Shaping a small helical binder for ketohydroxyglutarate aldolase

The starting design is a three-helix minibinder of 72 residues, set against a sequence from the ketohydroxyglutarate aldolase of Microbacteriaceae. Every structure and binding effect described here comes from computation, and none has been measured.

Target sequence: MTEREPGDEPAHDEREYHPAMDWTKVSVTVDDEHLDTIDDVAEGLRERGMQVEQVLPSVGIVTGSAQDIAALNSVPGVASVDLEEGIDIGPPDQEIQ

Starting design: SSEEEMEEILKELAKVVLEMLEEKKKKLDPGSTNYRIIRIYQNILRRVLRNGASPEEMSILIRTTLRFLARI

A model of the two together, with the target as the first chain:
Amino acid sequence: MTEREPGDEPAHDEREYHPAMDWTKVSVTVDDEHLDTIDDVAEGLRERGMQVEQVLPSVGIVTGSAQDIAALNSVPGVASVDLEEGIDIGPPDQEIQ
Amino acid sequence: SSEEEMEEILKELAKVVLEMLEEKKKKLDPGSTNYRIIRIYQNILRRVLRNGASPEEMSILIRTTLRFLARI
């Protein structure tokens, strides 16, 4: 039964149903061969679930938020995906995926 | 004006970041993915120094490049 009941923790069920897929603020750098087609790259990022906030042709960067960071790396024209929150010097392989 | 001073500071910082990218690149295998990404950042930074960008855009590029450098 998924319906709310008095005294239950309905947030508990909803949280367990959506494990580990938090929104992360990201900056995506576009390779220099795709600078003139950055809008196509941004569309590819949207198709992979990124909520695009800024498309910055001058600097080749698309900013926004995403849940599945690794999926963004497969978009044609993406050179690098970097997390905007905190400088994390630790395991860099987590962010390259 | 202070805005013009900010633009000059950001241009000088971009030149420093270009040098940092060059130093890191020398330590990497030319066939590696990180070497290729460094060249992409260098090409973008050089293009921005030629063509200009707003202080906000320049700041974003510099921070993104520094985050990448910190990871590799």

The binder lays its second and third helices across the target's strands and neighboring loops. In the middle, the binder's I44, V48, I60, L61 and T64 cover a mostly hydrophobic patch that includes the target's L56, V59 and I61. Around them, the binder's Y41, N43, R47 and R71 reach toward acidic target residues. Each variant below is made from the working design, meaning the best one so far, and compared with it.

Variant 1. The mutations are I to F at position 60, R to D at position 67 and R to Y at position 71. I60 rests on the target's L56 and I61, R67 lies against E84, and R71 bonds to S80 and D82. The variant ranks far lower, and the starting design stays. No reliable pose emerges, though trading away positive charge beside an acidic surface and crowding the hydrophobic patch are both plausible costs.

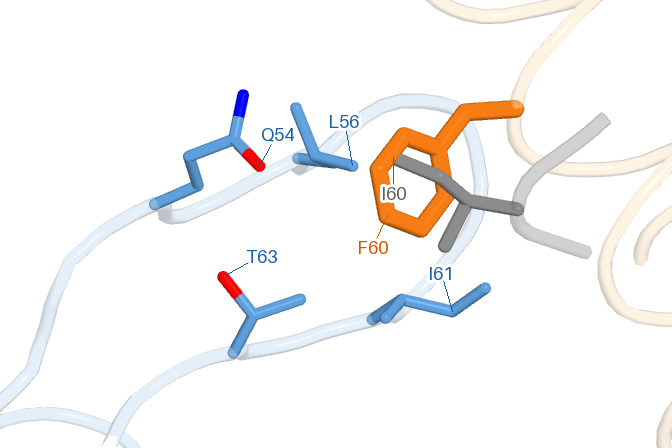
I to F at position 60 near the target's L56 and I61, with the old side chain gray, the new one orange and target residues blue. These views use one predicted model apiece and draw its polar contacts as dashes; the text goes by what most predictions agree on, which may be fewer bonds.

Variant 2. Next come N to Q at position 43, E to D at position 56 and F to Y at position 68. N43 hydrogen-bonds to the target's D32, while E56 only grazes Q54, and F68 grazes S80 and D82. Predicted binding is reduced, so none is kept. Q43 hardly reaches D32, D56 has no lasting contact and Y68 remains peripheral. The lost hydrogen bond is the most visible suspect.

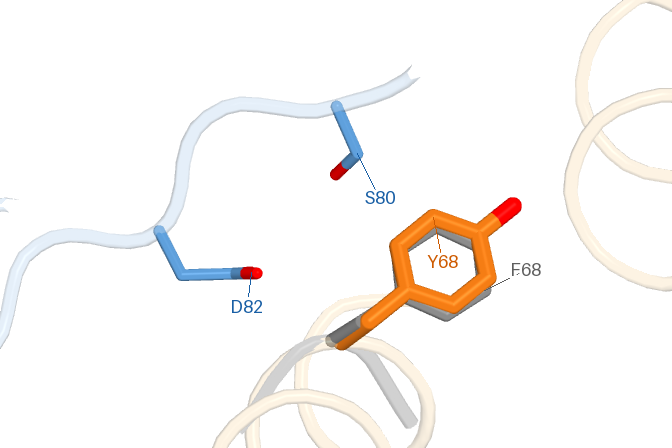
F to Y at position 68, with the target's S80 and D82.

Variant 3. This one combines L to W at position 61, F to N at position 68 and R to F at position 71. L61 sits on the target's V59 and I61, F68 is at the fringe, and R71 forms a salt bridge with D82. By the model, the variant is much less likely to bind, and it is dropped. The binder adopts a different pose, with W61 against the target's L56, V59, G90 and P91, and F71 out of contact. Tryptophan may be too large for the space leucine fills.

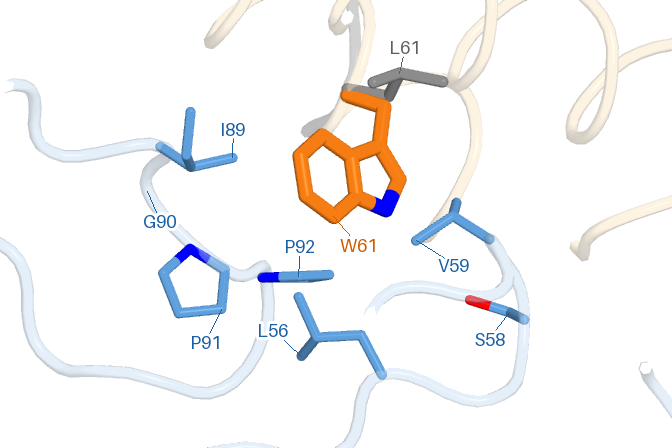
L to W at position 61, with the old binder overlaid on the new pose, near the target's L56, V59, G90 and P91.

Variant 4. The changes are I to T at position 37 and I to T at position 40. I37 touches the target's S80, and I40 lies on D31 and A79. The pair is predicted to strengthen binding, and this becomes the working design. T37 hydrogen-bonds to the backbone of A79, while T40 keeps the old packing and adds a hydrogen bond to D32. Threonine is branched like isoleucine but smaller and polar, which probably suits this polar edge, though the credit cannot be divided.

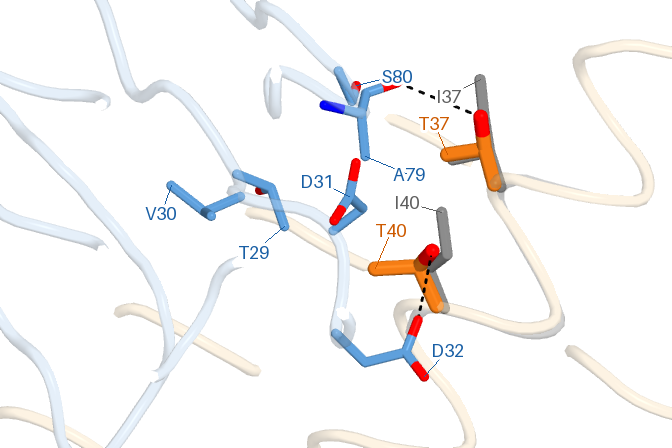
I to T at positions 37 and 40, with the target's D31, D32, A79 and S80.

Variant 5. Here the mutations are E to F at position 57 and T to Y at position 64. E57 hydrogen-bonds to the target's S58 and leans on V59, and T64 sits against S27 and I61. Predicted binding is sharply reduced, and both are discarded. The model finds no dependable pose. One reading is that large rings cannot fit where the helix runs close to the target.

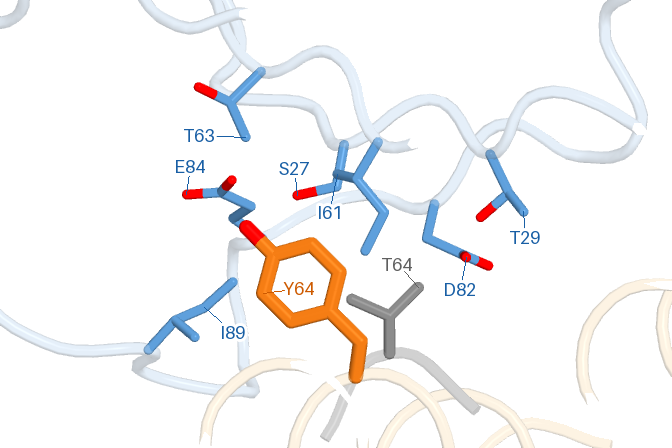
T to Y at position 64, near the target's S27, T29 and I61.

Variant 6. This variant pairs R to F at position 47 with E to Q at position 57. R47 lies along the target's L35, and E57 contacts S58 and V59. It ranks lower and is set aside. F47 makes no steady contact, and Q57 stays on V59 without the bond to S58. Either loss could matter, and a rigid ring may lack arginine's flexible reach.

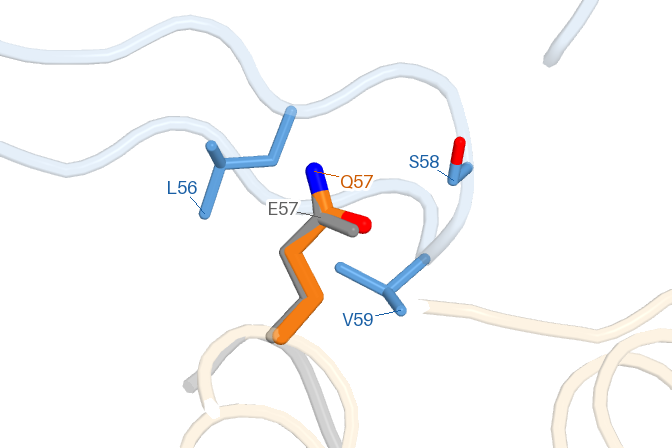
E to Q at position 57, with the target's L56, S58 and V59.

Variant 7. The mutations are I to L at position 60, F to Q at position 68 and R to L at position 71. I60 covers the target's L56 and I61, F68 skims the surface, and R71 bonds to S80 and D82. Predicted binding is essentially unchanged, so the working design stands. L60 holds on to I61, Q68 settles on S80 and L71 loses contact. The binder's R67 takes up a salt bridge to D82, which may compensate.

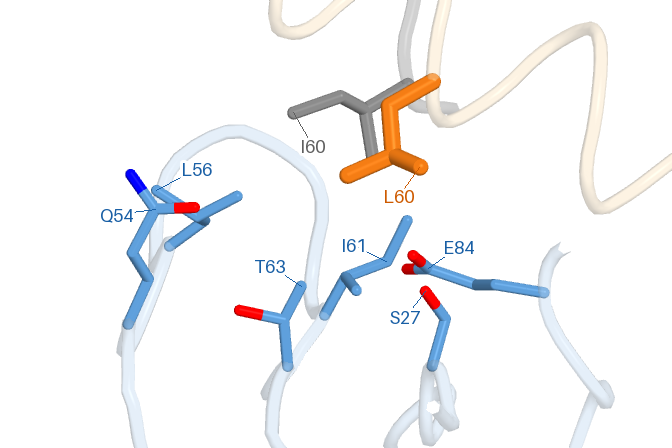
I to L at position 60, near the target's L56 and I61.

Variant 8. Now come Y to H at position 41, V to A at position 48 and A to K at position 53. Y41 hydrogen-bonds to the target's T29 and D82, V48 rests on V59, and A53 brushes S58 and V59. Together they are predicted to destabilize the complex greatly, and none is retained. H41 contacts T29 and S80, and K53 meets S58, but A48 falls short of the target. The binder's I44 and R47 also leave L35, and E57 leaves V59, so thinner hydrophobic packing is a likely cause.

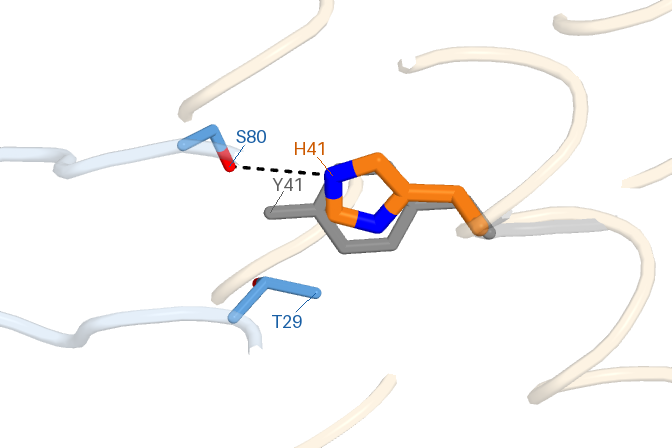
Y to H at position 41, with the old binder overlaid on the new pose, beside the target's T29 and S80.

Variant 9. The mutations are N to Q at position 43 and E to Q at position 57. N43 hydrogen-bonds to the target's D32, and E57 to S58. The pair is predicted to weaken binding substantially and is not carried forward. Both glutamines keep the hydrogen bonds and packing of the residues they replace, so the contacts do not explain the drop.

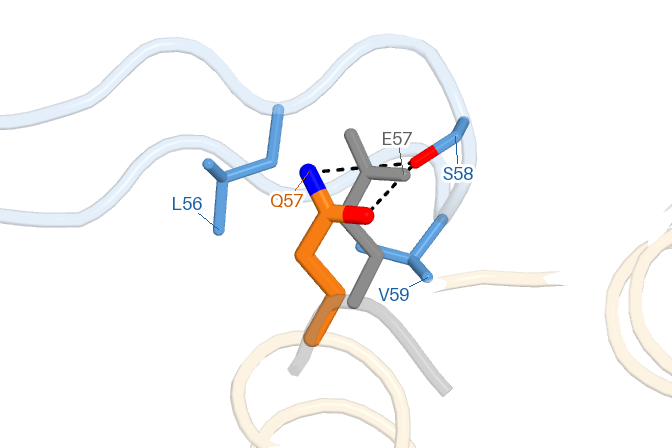
E to Q at position 57, beside the target's S58 and V59.

Variant 10. This time it is L to Q at position 61 and R to H at position 67. L61 packs against the target's V59 and I61, while R67 touches E84 and bonds to the backbone of L83. The variant is less likely to bind, by the model, and the working design remains. Q61 keeps its neighbors and adds a bond to the V59 backbone, and H67 still bonds to L83. Burying a polar amide on the hydrophobic patch may cost more than that bond repays, and the binder's I44 also slips off L35.

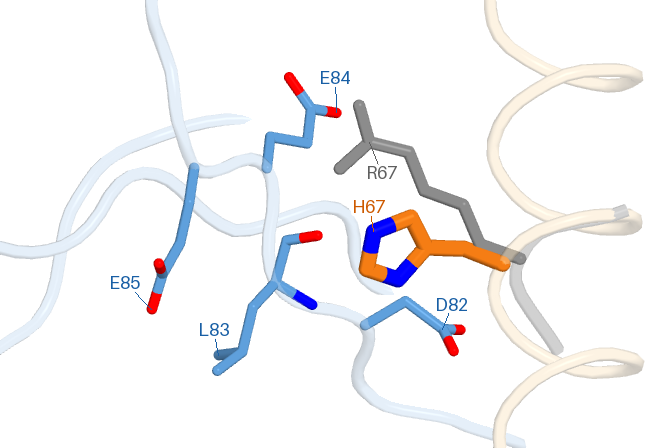
R to H at position 67, with the target's D82, L83 and E84.

Variant 11. The changes are E to P at position 57, T to R at position 64 and F to M at position 68. E57 contacts the target's S58 and V59, T64 contacts S27 and I61, and F68 scarcely touches anything. The result ranks far lower and is dropped, with no trustworthy pose to inspect. Proline can disturb a helix, and arginine, like tyrosine earlier, may be too big for position 64.

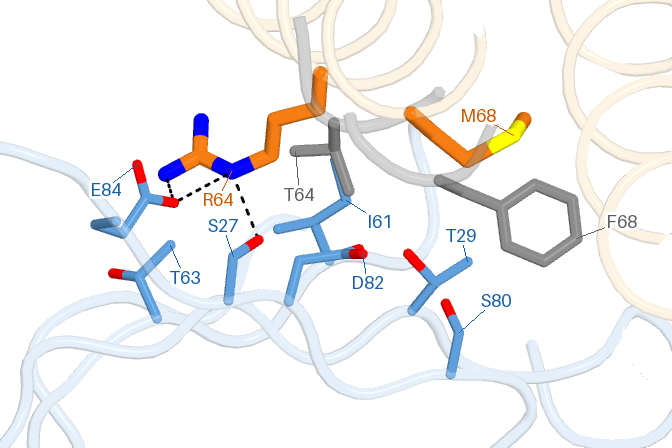
T to R at position 64 and F to M at position 68, near the target's S27, I61, S80 and D82.

Variant 12. This one combines T to N at position 40, R to W at position 47 and I to V at position 60. T40 contacts the target's D31, D32 and A79, R47 lies on L35, and I60 covers L56 and I61. Predicted binding is greatly reduced, and all are discarded. N40 bonds to the backbone of V30 and D32, and V60 keeps the same partners, but W47 leaves L35 and only skims S58. A ring at position 47 is again a suspect, although the smaller valine may also fill its site less well.

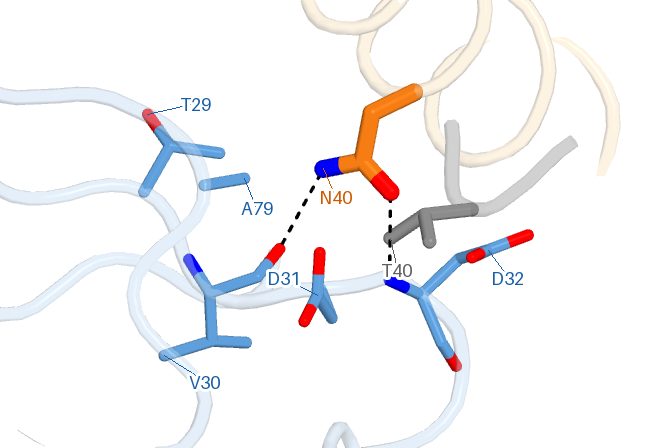
T to N at position 40, with the target's V30, D31, D32 and A79.

Variant 13. The mutations are L to M at position 13, T to R at position 33 and R to N at position 67. Neither L13 nor T33 steadily touches the target, while R67 contacts its L83 and E84. The set is predicted to stabilize the complex, and it becomes the working design. R33 reaches the backbone of the target's V78, N67 keeps the L83 backbone bond with a shorter side chain, and M13 stays out of contact. Backbone bonds at both ends of the interface may help, but no mutation is tested alone.

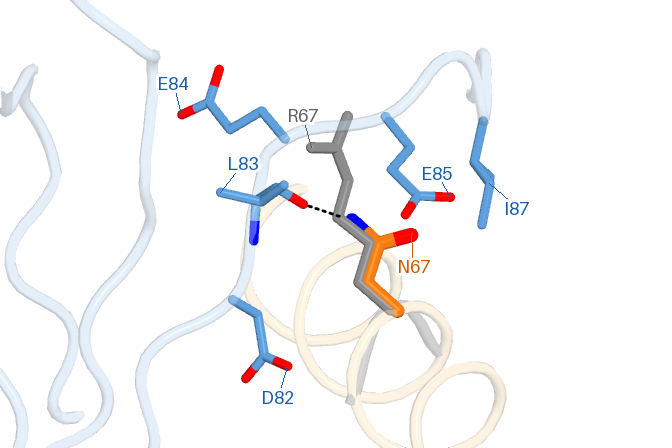
R to N at position 67, with the old binder overlaid on the new pose, near the target's D82, L83 and E84.

Variant 14. Next are Y to F at position 41 and A to T at position 53. Y41 now packs against and hydrogen-bonds to the target's T29, and A53 barely reaches V59. Predicted binding is improved, and both mutations join the working design. F41 lies on T29 and S80, and T53 gains a hydrogen bond to S58. The tyrosine hydroxyl appears dispensable, and the gain could come from the ring's packing, the new bond or both.

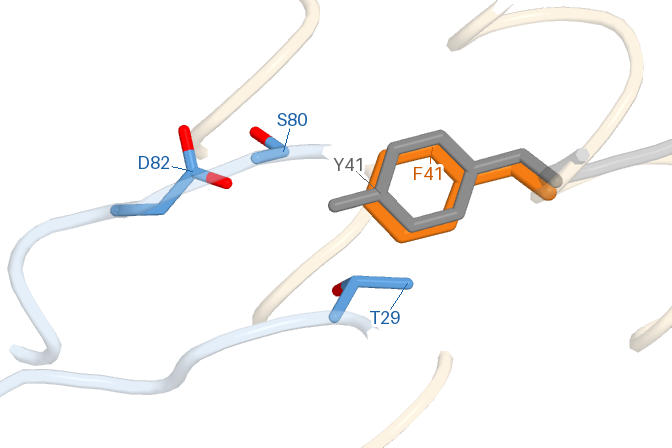
Y to F at position 41, with the target's T29, S80 and D82.

Variant 15. The changes are T to V at position 53, E to D at position 57 and R to V at position 71. T53 and E57 both hydrogen-bond to the target's S58, and R71 bonds to S80 and D82. The variant ranks about level and is not adopted. D57 keeps the S58 bond, V53 only brushes that loop and V71 loses contact. This suggests that neither the T53 bond nor the R71 salt bridge is essential.

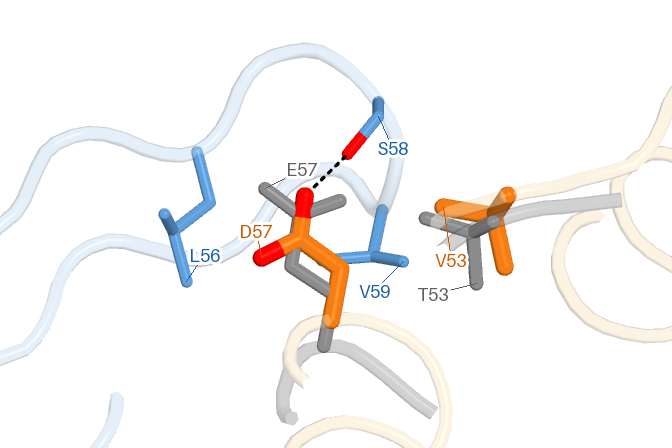
E to D at position 57 and T to V at position 53, with the target's L56, S58 and V59.

Variant 16. Here the mutations are T to F at position 37, I to W at position 44 and L to I at position 66. T37 bonds to the backbone of the target's A79, I44 rests on V59, and L66 has no steady partner. They are predicted to weaken binding severely, so the working design holds. W44 spreads across the target's D32, L35 and S58 to G60, and bonds to the V30 backbone. However, F37 loses the A79 bond, and the binder's R33, T53 and E57 lose their hydrogen bonds too. The added bulk probably pushes the binder out of its close fit.

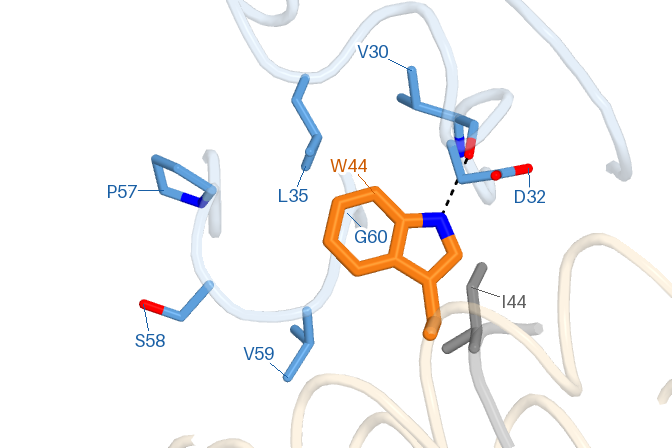
I to W at position 44, among the target's V30, D32, L35, S58 and V59.

Variant 17. This variant has E to R at position 5 and T to V at position 40. E5 makes no lasting contact, and T40 now simply packs against the target's A79. Predicted binding is about the same, and neither is kept. R5 stays off the interface, while V40 touches D31 and A79. Valine closely matches threonine in shape, so size and branching may matter more here than the hydroxyl.

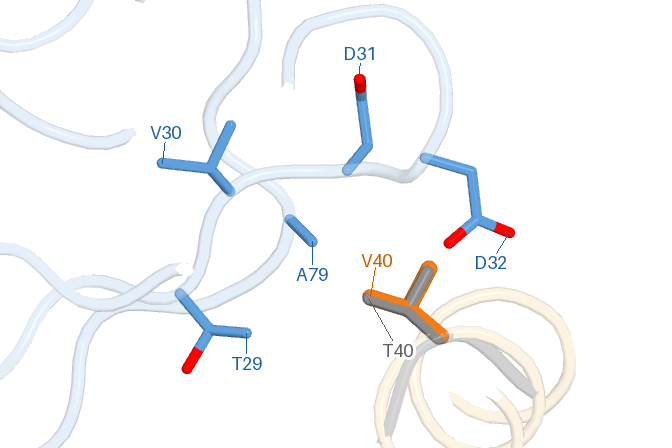
T to V at position 40, near the target's D31, D32 and A79.

Variant 18. The mutations are M to F at position 13 and R to V at position 33. M13 is off the interface, and R33 bonds to the backbone of the target's V78. By the model, the variant is about as likely to bind, and the working design stays. Neither new residue holds a contact, though the binder's R63 gains a salt bridge to the target's E84. The V78 bond is either minor or offset by that bridge.

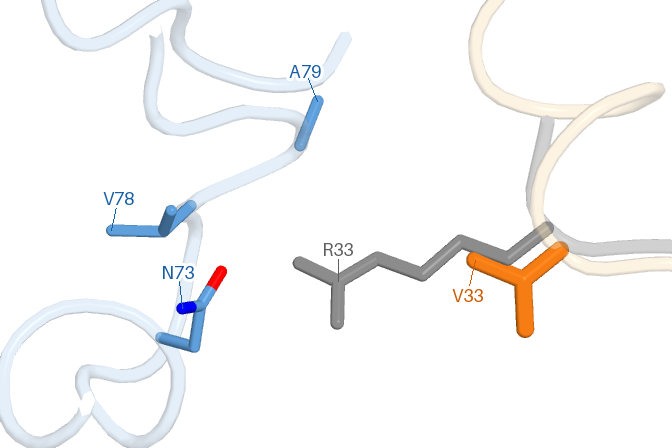
R to V at position 33, with the target's N73, V78 and A79.

Variant 19. The changes are F to Q at position 41 and E to Q at position 57. F41 lies on the target's T29 and S80, and E57 touches L56 and bonds to S58. Predicted binding is little changed, and the mutations are not adopted. Q41 only grazes T29, and positions 53 and 57 both lose their S58 bonds. The binder's T64 gains a bond to S27 and F68 settles onto S80 and D82, perhaps making up the difference. Q57 is tolerated here, so the drops in variants 6 and 9 may depend on its companions.

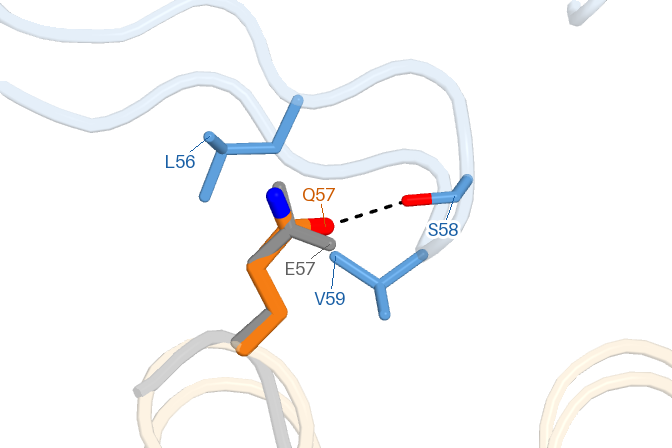
E to Q at position 57, near the target's L56, S58 and V59.

The best design overall is variant 14, which ranks far higher than the start and has a confidently predicted interface. It carries M13, R33, T37, T40, F41, T53 and N67, accumulated through variants 4, 13 and 14.

Final design: SSEEEMEEILKEMAKVVLEMLEEKKKKLDPGSRNYRTIRTFQNILRRVLRNGTSPEEMSILIRTTLNFLARI

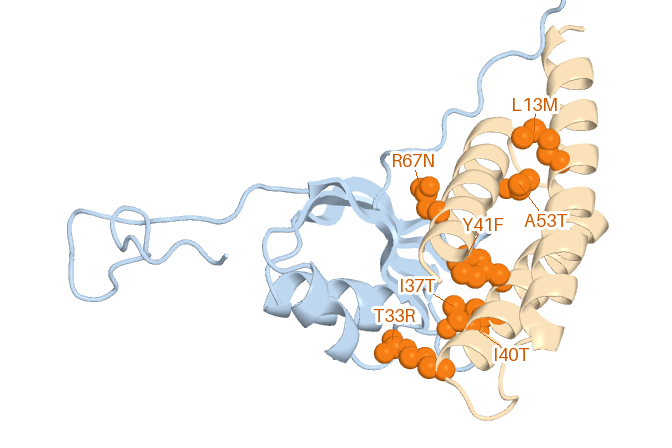
The whole final complex, with the target pale blue, the binder pale orange and the side chains that differ from the start as orange spheres.

For this target, the predictions favor medium-sized hydrophobic side chains at binder positions 44, 60 and 61, covering the target's L56, V59 and I61, with a compact threonine beside them at 64. Around that center they favor modest polar residues: T37 and N67 bonding to the backbone of the target's A79 and L83, N43 facing D32, and T53 or an acidic residue at 57 meeting S58. Position 40 suits a small branched side chain, and phenylalanine at 41 fits over the target's T29 and S80, though the ring is not indispensable. The binder's R33 and R71 also appear replaceable.

Because mutations come in groups, the warnings rest on patterns. The predictions disfavor large aromatic rings at binder positions 37, 44, 47, 57, 60, 61 and 64, along with glutamine at 43 or 61, arginine at 64 and alanine at 48. Above all, they favor a close fit over extra bulk, even when the larger side chain touches more of the target.